Nanobody design against a protein-tyrosine-phosphatase

The target is a protein-tyrosine-phosphatase from Euteleostomi, possibly just one domain of it: MLQLCKITDALLIGNARSACSDELIGREGVTLCVNVSKQQPFPSARVGTLRVPVYDDPNENLYKYFDRCADAVQDEAGRGGRTVVYCKNGRSRSATVCVAYLMKHRSLSLTDAFQEGGTVVQ

The starting design is a 122-residue nanobody: QVQLVESGGGLVQPGGSLRLSCAASGFTISEYIMGWYRQAPGKQRELVARFISEKYANYADSVKGRFTISGDNAKNTVYLQMNSLKPEDTAVYYCNAIRYLRGDGYTYYRYWGQGTQVTVSS

A model of the two together, with the target as the first chain:
Amino acid sequence: MLQLCKITDALLIGNARSACSDELIGREGVTLCVNVSKQQPFPSARVGTLRVPVYDDPNENLYKYFDRCADAVQDEAGRGGRTVVYCKNGRSRSATVCVAYLMKHRSLSLTDAFQEGGTVVQ
Amino acid sequence: QVQLVESGGGLVQPGGSLRLSCAASGFTISEYIMGWYRQAPGKQRELVARFISEKYANYADSVKGRFTISGDNAKNTVYLQMNSLKPEDTAVYYCNAIRYLRGDGYTYYRYWGQGTQVTVSS
Repeated sequence: MLQLCKITDALLIGNARSACSDELIGREGVTLCVNVSKQQPFPSARVGTLRVPVYDDPNENLYKYFDRCADAVQDEAGRGGRTVVYCKNGRSRSATVCVAYLMKHRSLSLTDAFQEGGTVVQ
Repeated sequence: QVQLVESGGGLVQPGGSLRLSCAASGFTISEYIMGWYRQAPGKQRELVARFISEKYANYADSVKGRFTISGDNAKNTVYLQMNSLKPEDTAVYYCNAIRYLRGDGYTYYRYWGQGTQVTVSS
């Protein structure tokens, strides 16, 4: 089943198959795609793109991308847009980036951000 | 020279209809994310409708089912059909265009029209 899960009014999380559905992207009003993968595609729609080129590997260092991704999500929300963050399966990599955003821009503790970002990942 | 020119605003009774137009010049609307925003006195500017493609649109909850965004690429014009108007719809309505560049998540062209007044009252 294709779906994008809501983290905030302006932030969604999903897998690559769902994020590359032009129908779903359009219906959800996505304007920016943050792609946390080396090889997964972007949708063909005319949305903003940002690639975070990491493997699905627990040893990958995502810390160096957190500020850029979190700020991109916040800036997009500030201009009335909506961002989807995704990786191949929509689980650890994309959830980790969403947690970083929640901690930086929603002032959540690690525990609370993990519950919001982690509990919507499938 | 890029320009967005809104028209079609005016005074209308509750329950009435208006069709707003946004004529674009200096760029092709099919290359941009086109949208309508509104600002009532004393309030923040808010999204009304935006479409990523001609087929898929996103709407504010307060206007779903009553407003329809559409585009005519041959006339390079975007429309907002507004039905079942309510006093709460009173605002200046602005056309917006944004096109992302470079795949970096924050490099973009963005343009606003000058606005057209819609007033809904008895």

Numbering runs sequentially along each chain, without an antibody scheme. CDR1 hydrogen-bonds through its backbone to target Arg46, while CDR2 lies against target Asp22, Glu23, Gly26 and Gly29. CDR3 reaches the target's strand at Gly48 and Thr49 and the helix bearing Arg68, Glu76 and Arg79. All structures and effects on binding described here come from computation, not experiment. Each trial is compared with the baseline, the best design so far.

Trial 1. Ser30→Tyr + Phe51→Tyr is predicted to bind worse. In CDR1, Ser30 offers a backbone hydrogen bond to target Arg46, while Phe51 in CDR2 has no lasting contact. The variant cannot be placed reliably. A bulky ring at 30 may disturb the loop, but either mutation could be responsible.

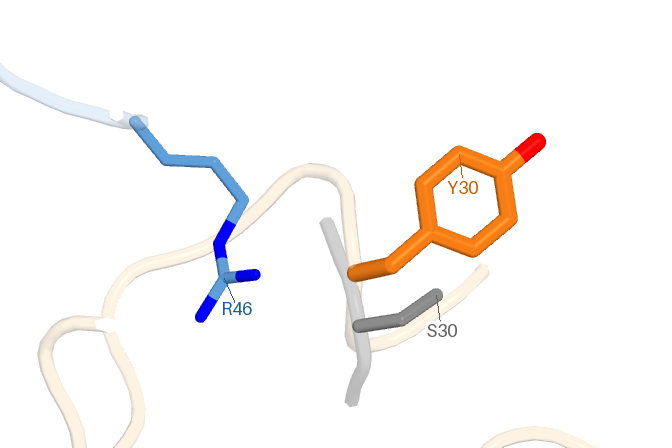
Ser30→Tyr beside target Arg46, with the old side chain gray, the new one orange and target residues blue. The close-ups each come from a single predicted structure, whose polar contacts are dashed; some don't hold up in repeat predictions, and the text doesn't count them.

Trial 2. Asn58→His + Tyr100→Arg comes out behind in the prediction, with no dependable binding geometry. Asn58 in CDR2 rests on target Gly29. Tyr100 in CDR3 lies against target Val47, Gly48 and Glu76 and hydrogen-bonds to that glutamate. Arginine could pair with the acid, but probably cannot replace the ring's packing.

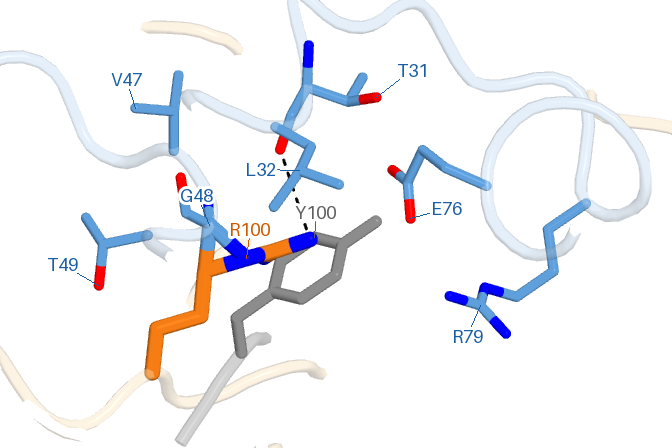
Tyr100→Arg among target Val47, Gly48, Glu76 and Arg79.

Trial 3. Ala57→His + Tyr100→Gln is expected to hurt. Ala57 in CDR2 only grazes target Gly26 and Arg27, and the variant's placement is uncertain. Both replacements of Tyr100 remove its aromatic ring, suggesting that the ring matters, though neither is tested alone.

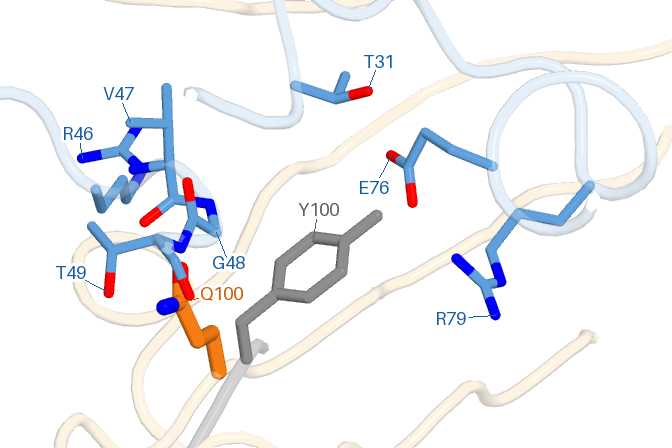
Tyr100→Gln, laid onto the baseline's pose, near target Val47, Gly48 and Glu76.

Trial 4. Phe51→Met + Tyr108→Asn leaves predicted binding about the same, and the baseline stays. Position 51 remains off the interface, and CDR3's position 108 loses its contact with target Arg79. Framework Tyr37 and Leu47 engage target Arg79 and Gly80, and the binder's Asp104 meets target Arg51, perhaps offsetting this and some lost CDR2 packing.

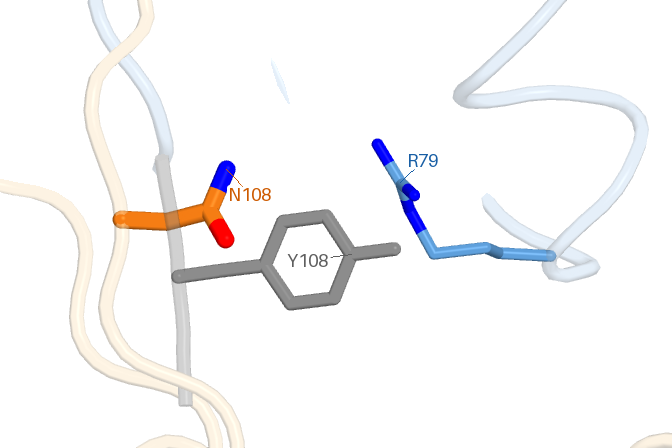
Tyr108→Asn beside target Arg79.

Trial 5. Ile52→Leu + Asp104→Glu brings a large predicted gain and becomes the baseline. Asp104 in CDR3 only brushes target Thr49 and Leu50. Glu104, one methylene longer, forms a salt bridge and a backbone pairing with target Arg51 and lies against target Phe42. The nanobody shifts, with CDR2's residue 52 moving from target Gly26 to Gly29 and its Tyr106 gaining target Leu32 and Thr49. Glutamate's reach is a plausible cause, but leucine may contribute.

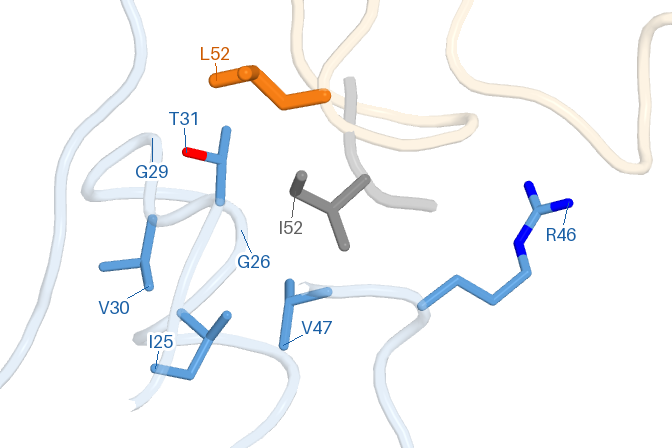
Ile52→Leu near target Gly26, Gly29 and Thr31.

Trial 6. Glu31→Trp + Arg50→Glu is predicted to bind far worse. The backbone of Glu31 in CDR1 bonds to target Arg46. Arg50 in CDR2 bonds to the backbone of target Gly80 but sits near the like-charged target Arg79. Reversing that charge looks reasonable, yet no reliable complex emerges. Tryptophan's bulk or the lost acid near target Arg46 could be the cause, as could Glu50.

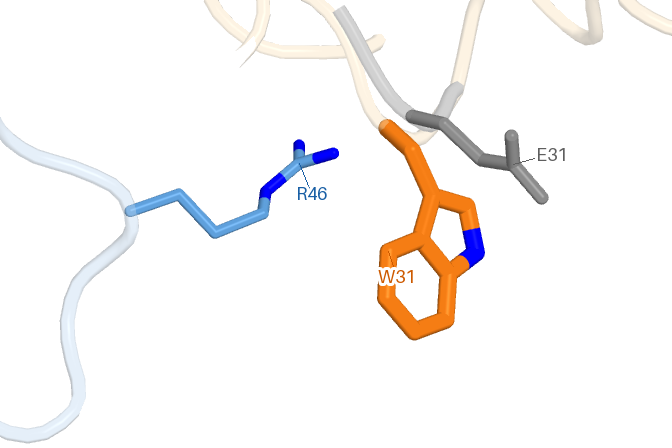
Glu31→Trp, laid onto the baseline's pose, beside target Arg46.

Trial 7. Arg50→Gln + Arg110→Asp is predicted to boost binding, and both mutations are kept. The two binder arginines, in CDR2 and CDR3, lie close to target Arg79. Gln50 only skims target Thr31 and Asp110 has no steady partner, so relief of charge repulsion is the likely benefit. The binder's Asn58 also gains a hydrogen bond to the backbone of target Gly29, although some CDR3 packing is lost.

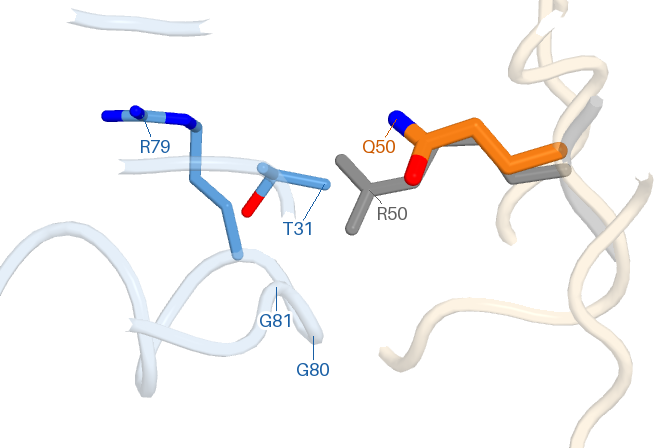
Arg50→Gln near target Thr31, Arg79 and Gly80.

Trial 8. Leu101→Asp + Gly103→Asp comes out ahead in the prediction and becomes the baseline. Within CDR3, a backbone hydrogen bond to target Thr49 passes from position 103 to 101, and Glu104 and Gly105 add backbone bonds to the same threonine. Neither aspartate forms a salt bridge, so the pair may work by fitting the loop more closely to the target's strand.

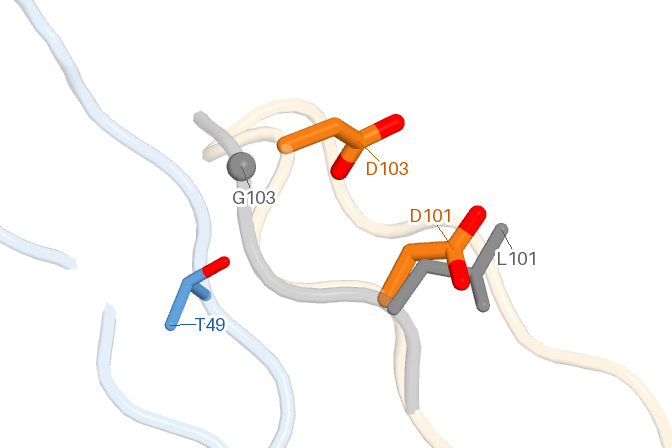
Leu101→Asp and Gly103→Asp beside target Thr49.

Trial 9. Asp103→Gln + Tyr108→Trp is a predicted loss. Position 103 gives up its faint contact with target Thr49. Trp108 still leans on target Arg79 but lacks the tyrosine's hydrogen bond to target Asp75, and the binder's Tyr106 loses its bond to that aspartate too. These polar contacts seem worth more than a larger ring in this pose.

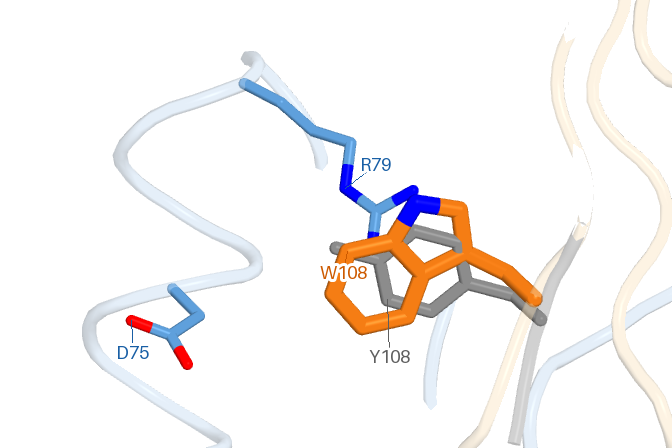
Tyr108→Trp beside target Asp75 and Arg79.

Trial 10. Thr28→Ile + Lys55→Arg makes no clear difference to predicted binding and is not kept. Position 28 in CDR1 has no steady contact either way. In CDR2, Arg55 just reaches target Glu23, apparently too loosely for the opposite charges to matter.

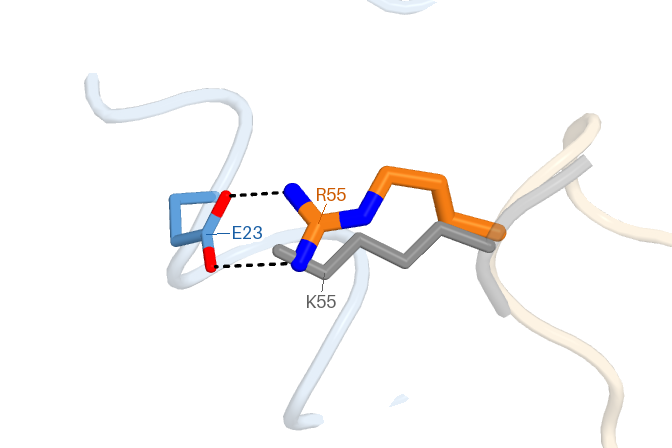
Lys55→Arg near target Glu23.

Trial 11. Arg102→Met + Glu104→Gln is predicted to diminish binding sharply, leaving the placement unresolved. Arg102 in CDR3 hydrogen-bonds to the backbone of target Pro43 and Ala45, which methionine's side chain cannot do. Gln104 keeps glutamate's length but lacks the charge for a salt bridge with target Arg51. Either loss could be decisive.

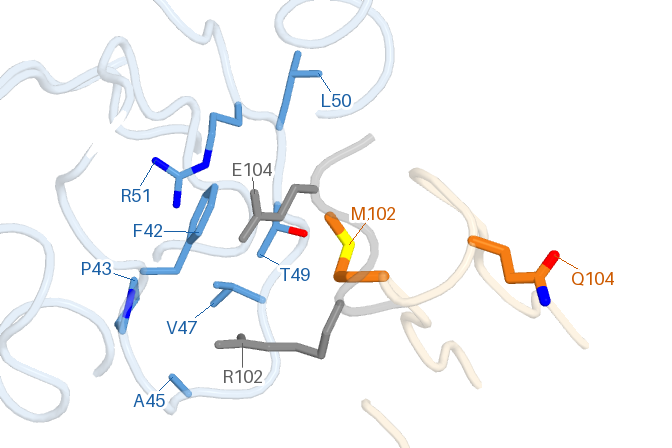
Arg102→Met and Glu104→Gln, laid onto the baseline's pose, near target Pro43, Ala45 and Arg51.

Trial 12. Leu52→Ile + Glu104→Asp, which restores two starting residues, falls far behind in the prediction. The nanobody shifts, and Asp104 loses target Phe42 and Arg51, merely brushing target Thr49. Ile52 touches target Gly26 and Gly29 but lacks Leu52's backbone bond to target Arg46, and the binder's Arg102 loses its backbone partners. The right charge at 104 seems insufficient without the length, though position 52 may share the effect.

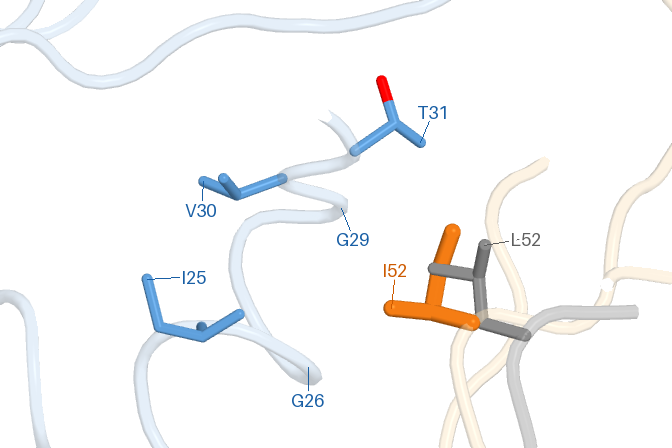
Leu52→Ile near target Gly26, Gly29 and Thr31.

Trial 13. Ser30→Tyr + Glu104→Asp is expected to hurt badly, and yields no trustworthy arrangement. Leu52 is retained this time, which strengthens the suspicion that aspartate is too short for a salt bridge with target Arg51. However, Tyr30, at the CDR1 contact with target Arg46, also features in the predicted loss of trial 1.

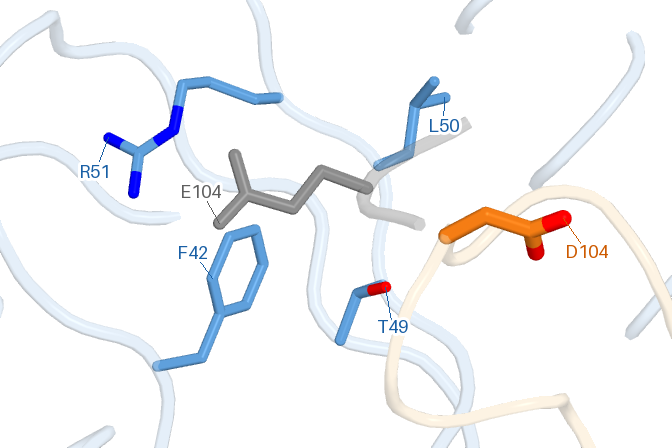
Glu104→Asp, laid onto the baseline's pose, near target Phe42, Thr49 and Arg51.

Trial 14. Gly105→Ser + Tyr106→Asn produces a large predicted loss, with the binding mode in doubt. In CDR3, Gly105 makes backbone bonds to target Thr49 and Arg68. Tyr106 nestles among target Leu32, Leu50 and Ala72 and hydrogen-bonds to target Asp75 and Glu76. Asparagine is probably too small and polar for that space, and serine may restrict a backbone shape that glycine allows.

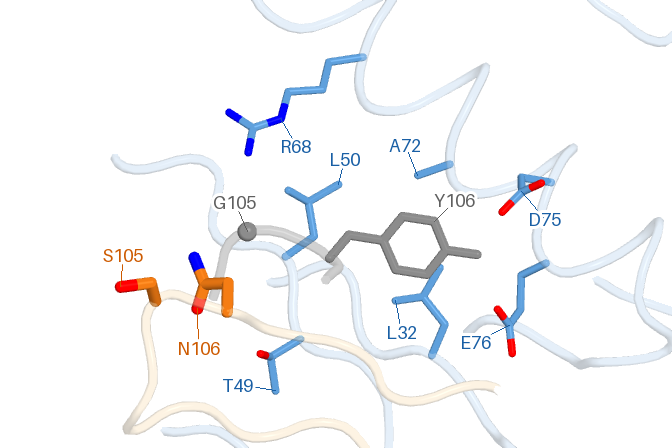
Gly105→Ser and Tyr106→Asn, laid onto the baseline's pose, among target Leu32, Thr49, Asp75 and Glu76.

Trial 15. Asn58→Tyr + Glu104→Tyr is predicted to bind much worse, and the variant has no convincing placement. The small Asn58 both touches and hydrogen-bonds to target Gly29, where a ring may be too bulky. Tyr104 might stack on target Phe42 but cannot supply the salt bridge with target Arg51.

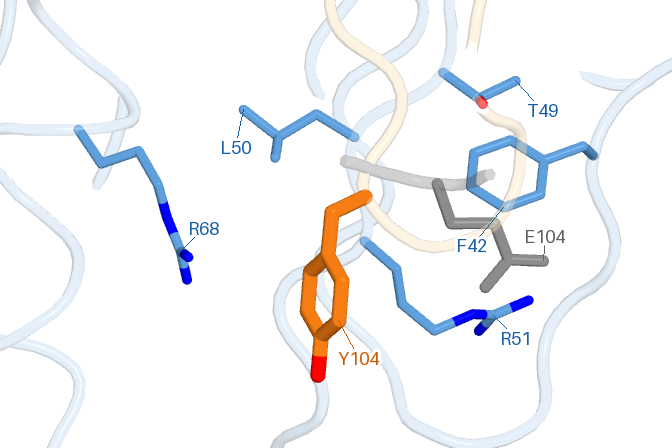
Glu104→Tyr near target Phe42, Arg51 and Arg68.

The best design is the baseline from trial 8, carrying Arg50→Gln + Ile52→Leu + Leu101→Asp + Gly103→Asp + Asp104→Glu + Arg110→Asp. It is predicted to bind far better than the start, with a confidently modelled interface. Its sequence is: QVQLVESGGGLVQPGGSLRLSCAASGFTISEYIMGWYRQAPGKQRELVAQFLSEKYANYADSVKGRFTISGDNAKNTVYLQMNSLKPEDTAVYYCNAIRYDRDEGYTYYDYWGQGTQVTVSS

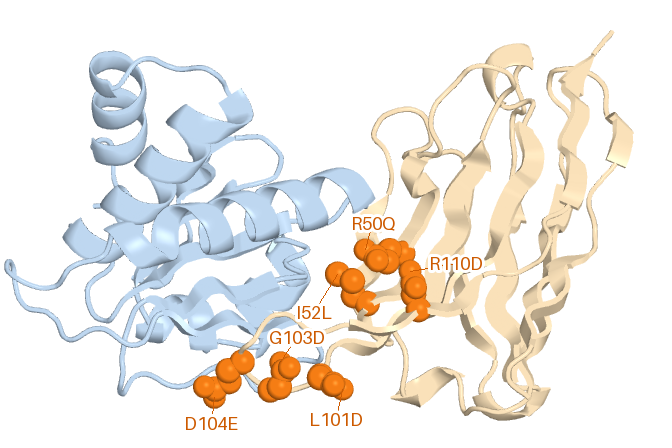
The final complex, with the target pale blue, the binder pale orange and side chains that differ from the start as orange spheres.

The predictions favor a CDR3 whose backbone bonds along the target's strand at Thr49 and Arg51, with a long acid, Glu104, reaching that arginine. Aspartates at binder positions 101 and 103 and glycine at 105 suit this loop, and its Arg102 supplies donors for the backbone of target Pro43 and Ala45. Tyrosines at binder positions 100, 106 and 108 combine packing with hydrogen bonds to target Asp75 or Glu76. Outside CDR3, the preferred arrangement keeps Leu52 and the compact Asn58 against target Gly29, and the CDR1 backbone against target Arg46.

The predictions argue against positive charge near target Arg79 from binder positions 50 and 110, a shorter or neutral residue at 104, loss of the ring at 100 or 106, and bulky rings at 30, 31 or 58. Because every trial changes two residues, each single-position preference remains an inference.